Target, a DUF982 domain-containing protein from Hyphomicrobiales: MTGLSRFERPVVVQVGRHSSERIVFEVNDAATILLRDLHRQTEKRKVAMDACLRVLRGEAHPPATRRAFVAAALEAKILRSD

Starting binder, an antibody Fv: VH: QLQLQESGPGLVKPSETLTLTCTVSGGSILRRNYRSVWIRQPPGKGLEWIGHIDYTGSTDYNPSLKSRVTVSVDTSKNQFSLKLNSVAATDTALYYCARQYTINGGTFVGIWGQGTLVTVSS VL: QSALTQPASVSGSPGQSITISCTGTSSDIGGKNFVSWYQQHPGKAPELMIYKTNVTVSGVSDRFSGSKSGNTASLTISGLQAEDEADYYCSSADSRYKVVFGGGTKLTVL

Backbone model:
């Protein structure tokens, strides 16, 4: 999975009970953040999660998934750099 | 999927010029938000940053190597290259191409090639 | 060329916490300068663990943390495990984005 599912440019988010910054390179880690740290079931979260899963299944490429993840992170007010 | 792969000779004679190429696949070579970089590691020793080239073609080099090093880009092949003149035994190293980012003021090397060993020997 | 000083080696037992230091000057580590940390297992390329002194790469264990005081940055590994045995490098960059690496630290897990 490592290297096969990486964003060309990482995304920085702030998550967790300590509001820690995380630098996100990999689609699998983006999916984990969507699952664990975005609690509201929004359409952008669903679109981002579906996009991540498609990349992980070999059905899509990271750029569109990156955009969807950024949109979800922005909506959840955790985005720090895109 | 973004991947960086080094290629070039494994053996170079002293005083000759070392040329290495990095082929980038699954991504663009020239974008505003990162730099293409060369880093080397002599056997059993530490990492040494060599130099980088940005999307404008602007270069910066390690001062200790600046007189001998050139980094360049061939956009038609999606490749960037290292040229190191007048090599000596001390240039024997594992050479990495990599991608350098600066995000929120922090600079780091985020994506590395697998490395290619270059030996300088008669 | 290394302008950042790291200990050549550090060792610890499983479950312990260890700290790897990276010492420079006010022009490369001190003040508002940032430090990155890399892990390198034998035969592999380095991997980024921490950037901006204390920001962990997603997917890297919470056992790894970074900090800085004065002209010294620190990588702390808690709950030491056998797979943590590797070489560790710090780095900083100047205003023209030229990177300098520390000399590297070999971590041995006993």
């Amino acid at each position: 999975m490592t290297g096969l599912s990486r964003f060309e440019r990482p995304v920085v988010v702030q998550v967790g009970r300590h509001s820690s910054e995380r630098i996100v390179f990999e689609v699998n880690d983006a999916a984990t953040i969507l699952l664990r740290d975005l609690h509201r079931q929004t359409e952008k979260r669903k679109v981002a999660m579906d996009a991540c899963l498609r990349v992980l299944r070999g059905e899509a490429h990271p750029p569109a998934t990156r955009r969807a993840f950024v949109a979800a992170a922005l909506e959840a007010k955790i985005l720090r750099s895109d | 999927q973004l991947q960086l792969q080094e290629s070039g000779p494994g053996l170079v004679k002293p005083s000759e010029t070392l040329t290495l190429t990095c082929t980038v696949s699954g991504g663009s070579i020239l974008r505003r938000n990162y730099r293409s970089v060369w880093i080397r590691q002599p056997p059993g020793k530490g990492l040494e940053w060599i130099g980088h080239i940005d999307y404008t073609g602007s270069t910066d080099y390690n001062p200790s190597l600046k007189s001998r090093v050139t980094v360049s880009v061939d956009t038609s092949k999606n490749q960037f290259s290292l040229k190191l003149n007048s090599v000596a035994a001390t240039d024997t190293a594992l050479y990495y191409c990599a991608r350098q980012y600066t995000i929120n003021g922090g600079t780091f090397v985020g994506i590395w090639g697998q490395g290619t060993l270059v030996t300088v020997s008669s | 060329q290394s302008a950042l000083t790291q200990p050549a080696s550090v060792s610890g037992s499983p479950g312990q916490s260890i700290t790897i230091s990276c010492t420079g000057t006010s022009s490369d580590i001190g003040g508002k300068n940032f430090v990155s940390w890399y892990q390198q297992h034998p035969g592999k390329a380095p991997e980024l663990m921490i950037y901006k002194t204390n920001v962990t790469v997603s997917g890297v264990s919470d056992r790894f943390s970074g900090s800085k005081s004065g002209n010294t940055a620190s990588l702390t590994i808690s709950g030491l495990q056998a797979e943590d045995e590797a070489d560790y490098y710090c780095s900083s960059a100047d205003s023209r984005y030229k990177v300098v690496f520390g000399g590297g630290t070999k971590l041995t897990v006993l």

Binder residues are marked HC or LC for heavy or light chain; unmarked residues are the target's. Numbering is sequential along each chain. Every structure and outcome here comes from computation, with nothing measured at the bench.

The site combines a loop carrying E8, R9 and P10 with a strand running from E21 to V24, followed by F25. The heavy chain meets the loop and reaches across to I23 and F25, while CDR-L2 makes backbone hydrogen bonds with the strand. The starting design is our first lead.

## LC K52Y

LC K52, in CDR-L2, only grazes E21. The takeaway for tyrosine here is that predicted binding deteriorates, so the lysine stays. The mutant has no reliable pose. Losing a positive charge near E21 may matter, but so faint a contact explains little.

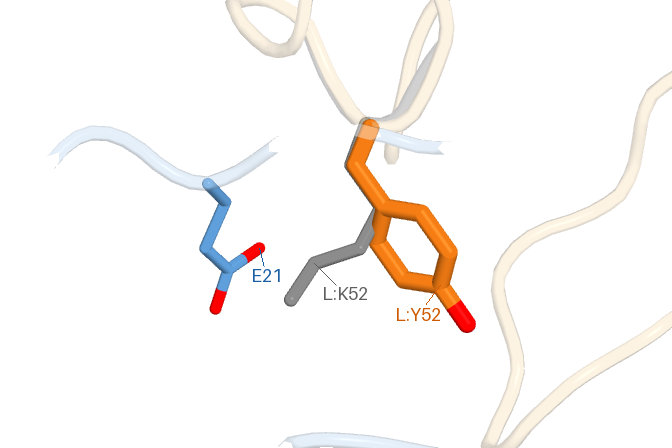
LC K52Y beside target E21, overlaid on the earlier design's pose, with the old side chain gray, the new one orange and target residues blue. In every panel, a dashed line is a polar contact in that particular model; some don't hold up in repeat predictions, and the text doesn't count them.

## HC G110I

HC G110, in CDR-H3, brushes R6 and F25. Carrying isoleucine, the binder is impaired in modelled binding relative to the current lead, and we keep glycine. The complex cannot be placed with confidence; perhaps a branched side chain crowds the loop or restricts its backbone.

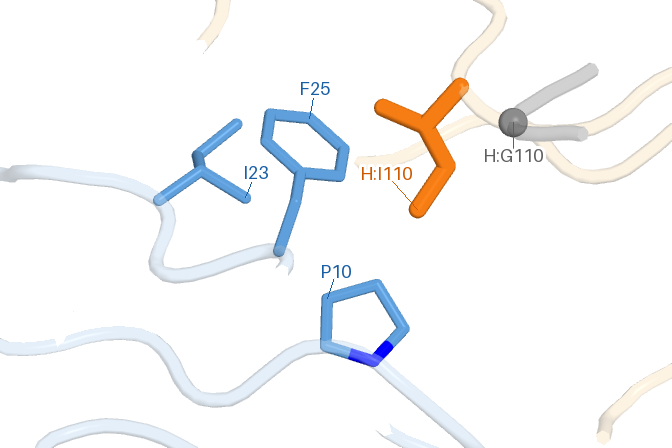
HC G110I with target P10, I23 and F25.

## HC I103T

HC I103, also in CDR-H3, rests against P10. The computed effect of threonine on binding is detrimental, and the replacement is dropped. No dependable pose emerges, but a smaller, more polar side chain would plausibly cover the proline ring less well.

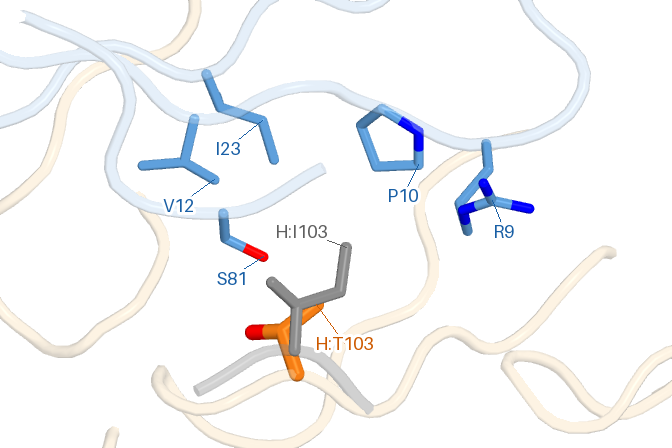
HC I103T with target R9, P10, V12, I23 and S81.

## HC Y101I

HC Y101 does two jobs in CDR-H3, hydrogen bonding to the E8 backbone and packing against P10 and F25. Isoleucine is predicted to reduce affinity sharply against the current lead, so tyrosine stays. The mutant's geometry is uncertain, though a short aliphatic side chain probably does neither job.

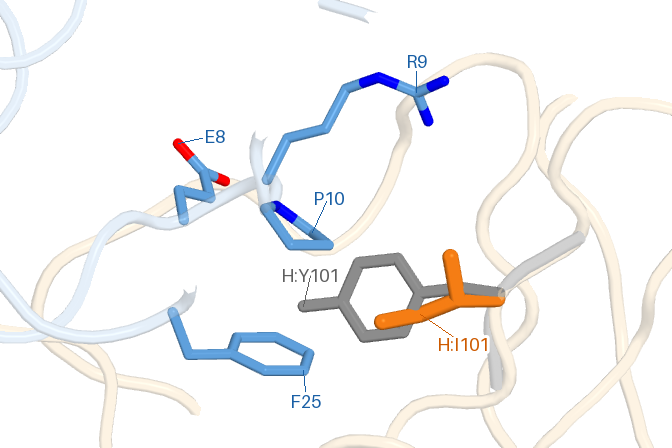
HC Y101I, overlaid on the earlier design's pose, with target E8, R9, P10 and F25.

## HC Y34F

HC Y34, in CDR-H1, hydrogen bonds to E8, and phenylalanine removes just its hydroxyl. This mutant's predicted affinity stays about level with the current lead, which we retain. The ring now only skims E8, and the backbone hydrogen bond from HC N33 to R9 also goes. Neither bond seems to contribute much.

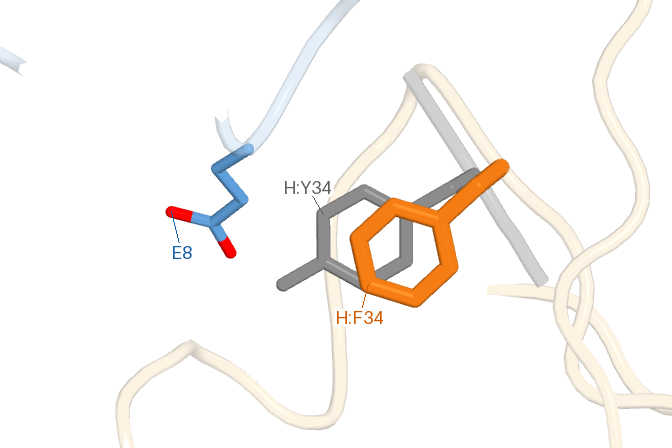
HC Y34F with target E8.

## HC R32K

HC R32 sits in CDR-H1 with no persistent target contact. With lysine, the upshot is that computed binding holds steady, and the lead stands. Lysine doesn't engage the target either, so this looks like a conservative replacement at a bystander position, although HC Q1 loses its hydrogen bond to the L4 backbone.

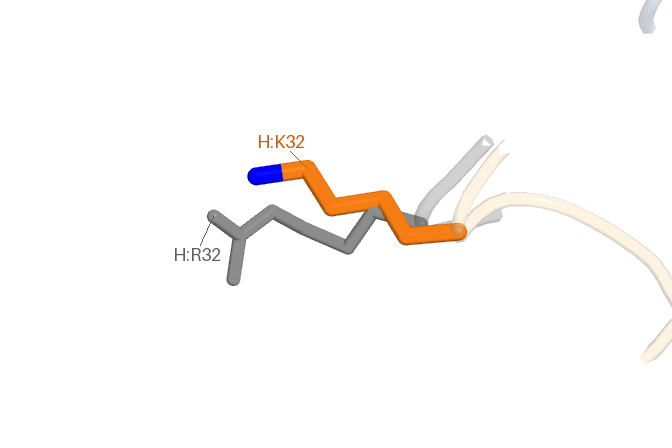
HC R32K, with no target residue near enough to draw.

## HC N33A

HC N33, next along CDR-H1, lies against R9 and hydrogen bonds to it through its own backbone. With alanine, the binder is essentially unchanged in predicted binding, and we keep asparagine. Alanine still touches R9, but that hydrogen bond disappears, as does the one from HC Q1 to L4. Both appear dispensable.

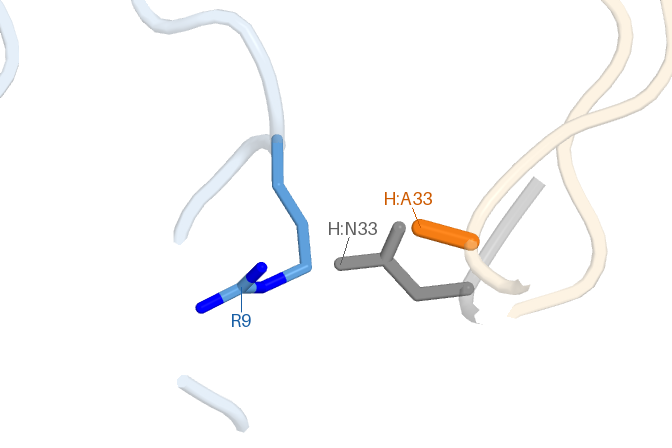
HC N33A with target R9.

## HC Y101L

Leucine now replaces the tyrosine that spans the E8 backbone, P10 and F25. The modelled effect on binding is unfavorable, and the current lead remains. There is no trustworthy pose to inspect. Leucine costs less than isoleucine, but both results suggest a need for the ring, its hydroxyl or both.

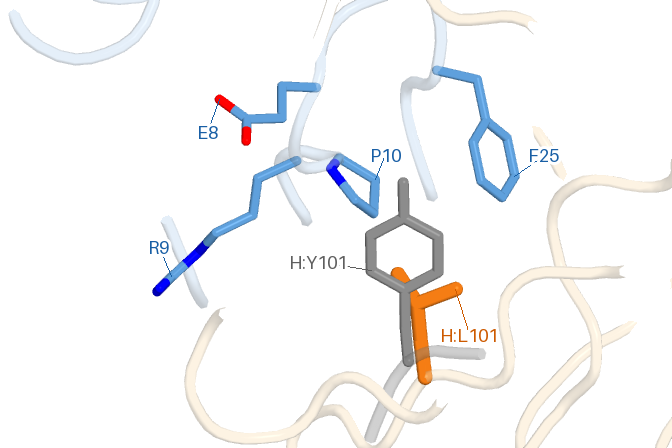
HC Y101L with target E8, R9, P10 and F25.

## HC F108V

HC F108, in CDR-H3, lies across I23 and F25. Valine is expected to lower affinity compared with the current lead, and is not kept. The mutant's placement is unresolved, but valine is probably too small to cover this hydrophobic patch.

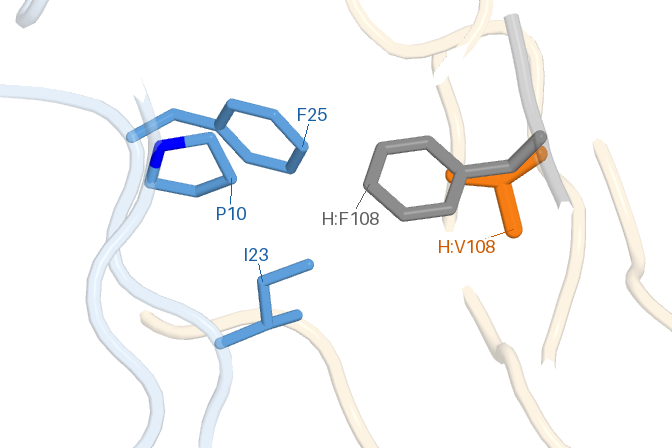
HC F108V with target P10, I23 and F25.

## LC Y51V

LC Y51 is a framework residue that leans on I23. The valine mutant's predicted affinity sinks below the current lead, so tyrosine remains. Without a convincing pose, I can only infer that valine falls short of a surface the ring reaches.

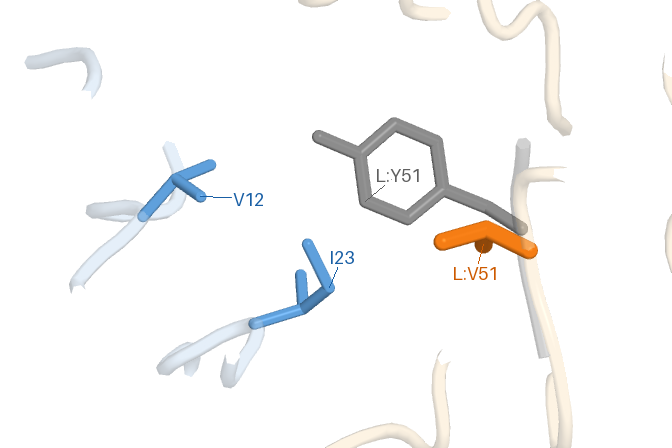
LC Y51V with target V12 and I23.

## HC Y34D

Back in CDR-H1, aspartate replaces the tyrosine that hydrogen bonds to E8. The takeaway is that predicted binding improves, and this mutant becomes the current lead.

HC D34 forms a salt bridge with R9. The HC T102 backbone also gains a hydrogen bond to R9, and HC R31 packs against E8, while HC Q1 lets go of L4 and HC N33 loses its bond to R9. Since phenylalanine here is neutral, the gain probably comes from pairing charges with R9 more than from shedding the bond to E8.

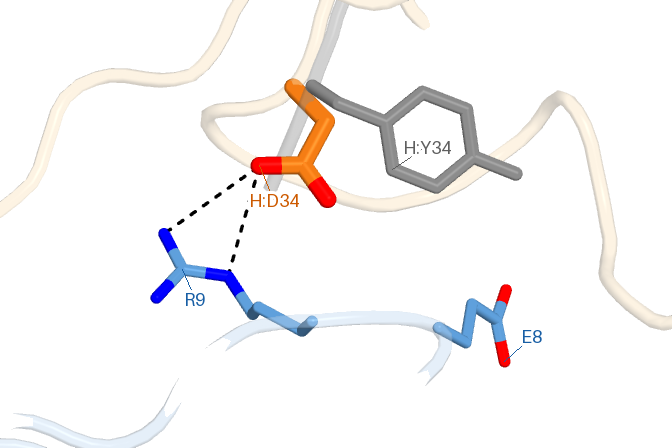
HC Y34D with target E8 and R9.

## HC F108I

On the lead carrying HC Y34D, isoleucine replaces the phenylalanine covering I23 and F25. The binder is weakened in modelled binding, and phenylalanine stays. Isoleucine holds F25 but misses I23, and contacts of HC I103 with R9 and LC V55 with R22 also lapse. As with valine, being hydrophobic seems insufficient without the ring's breadth.

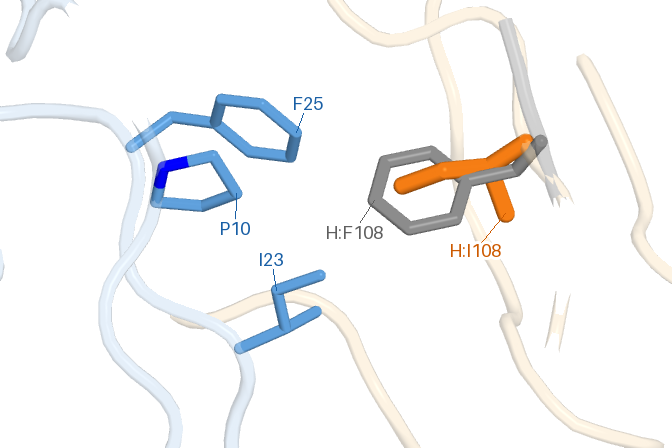
HC F108I with target P10, I23 and F25.

## HC N104R

In the current lead, HC N104 of CDR-H3 hydrogen bonds to the R80 backbone. The predicted effect of arginine on binding is detrimental, so we keep asparagine.

Yet arginine preserves that bond, adds a salt bridge with E21 and packs against V12, R80 and S81, while HC Q1 trades S5 for L4. These contacts don't explain the result. Confining a long, positive side chain beside R80 may cost more than it returns.

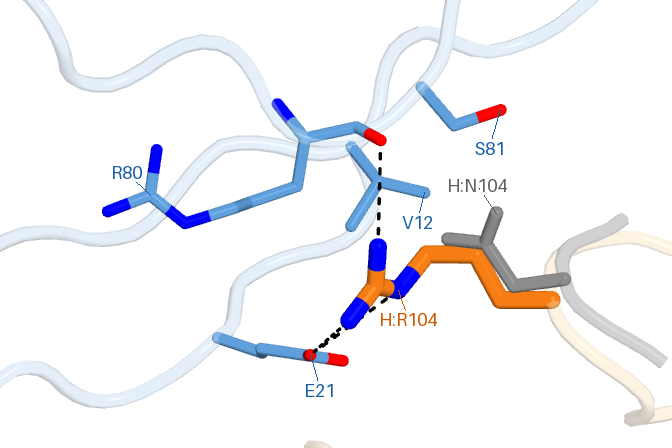
HC N104R with target V12, E21, R80 and S81.

## HC G27D

HC G27, in CDR-H1, makes only glancing contact with E8. Aspartate is predicted to enhance affinity over the current lead, and is carried forward with HC Y34D.

HC D27 packs against E8, which loses its hydrogen bond to the HC S28 backbone and both its salt bridge and packing with HC R31. Elsewhere, HC Q1 regains its bond to L4, HC F108 reaches P10 and LC V57 meets F25. An acid beside an acid is hardly an obvious gain, so the benefit may lie in this wider resettling.

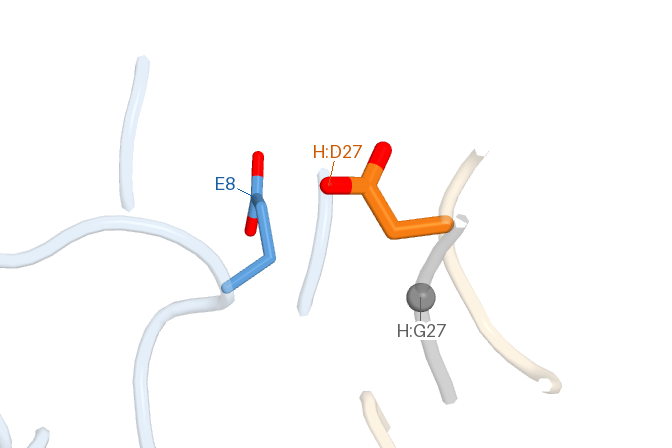
HC G27D with target E8.

## LC T56L

LC T56, in CDR-L2, makes a backbone-to-backbone hydrogen bond with I23. The leucine mutant's computed affinity rises above the current lead, and it takes over. The bond survives, leucine packs against R22, and LC V55 gains contact with I23, while HC Q1 leaves S5. Leucine likely helps by covering the aliphatic stem of R22 without disturbing the backbone pairing.

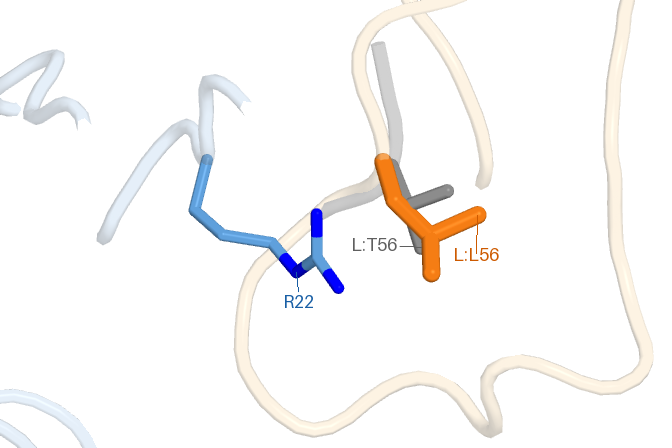
LC T56L with target R22.

## What the target wants

The best design carries HC G27D/Y34D and LC T56L. Its predicted binding is far better than the start's, and its interface is modelled with confidence.

Final sequence: VH: QLQLQESGPGLVKPSETLTLTCTVSGDSILRRNDRSVWIRQPPGKGLEWIGHIDYTGSTDYNPSLKSRVTVSVDTSKNQFSLKLNSVAATDTALYYCARQYTINGGTFVGIWGQGTLVTVSS VL: QSALTQPASVSGSPGQSITISCTGTSSDIGGKNFVSWYQQHPGKAPELMIYKTNVLVSGVSDRFSGSKSGNTASLTISGLQAEDEADYYCSSADSRYKVVFGGGTKLTVL

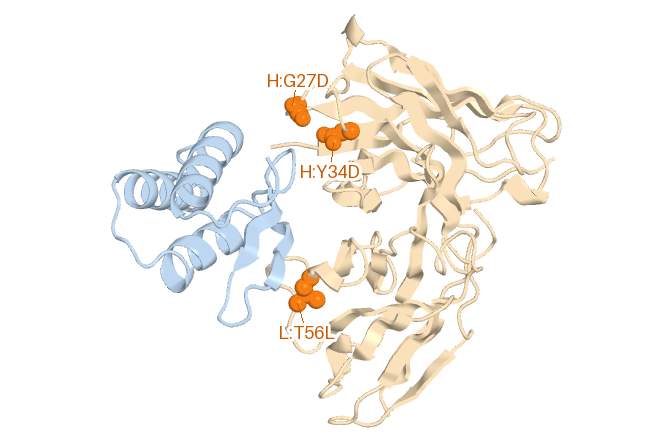
The whole final complex, with the target pale blue, the binder pale orange and side chains that differ from the start as orange spheres.

The predictions favor an aromatic core over target P10, I23 and F25: tyrosine at HC 101, which also bonds to the E8 backbone, phenylalanine at HC 108 and tyrosine at LC 51, supported by isoleucine at HC 103. Around that core, they favor aspartate at HC 34 to pair with R9, and leucine at LC 56 against R22, with the CDR-L2 backbone still bonded to I23. Aspartate at HC 27 is preferred too, for less clear reasons, while HC 32 and HC 33 tolerate the replacements tried.

They argue against trading the core rings for aliphatic side chains, above all at HC 101, and against threonine at HC 103. Glycine at HC 110, asparagine at HC 104 and lysine at LC 52 all fare better than the bulkier residues tested, even where, as at HC 104, the replacement makes more contacts.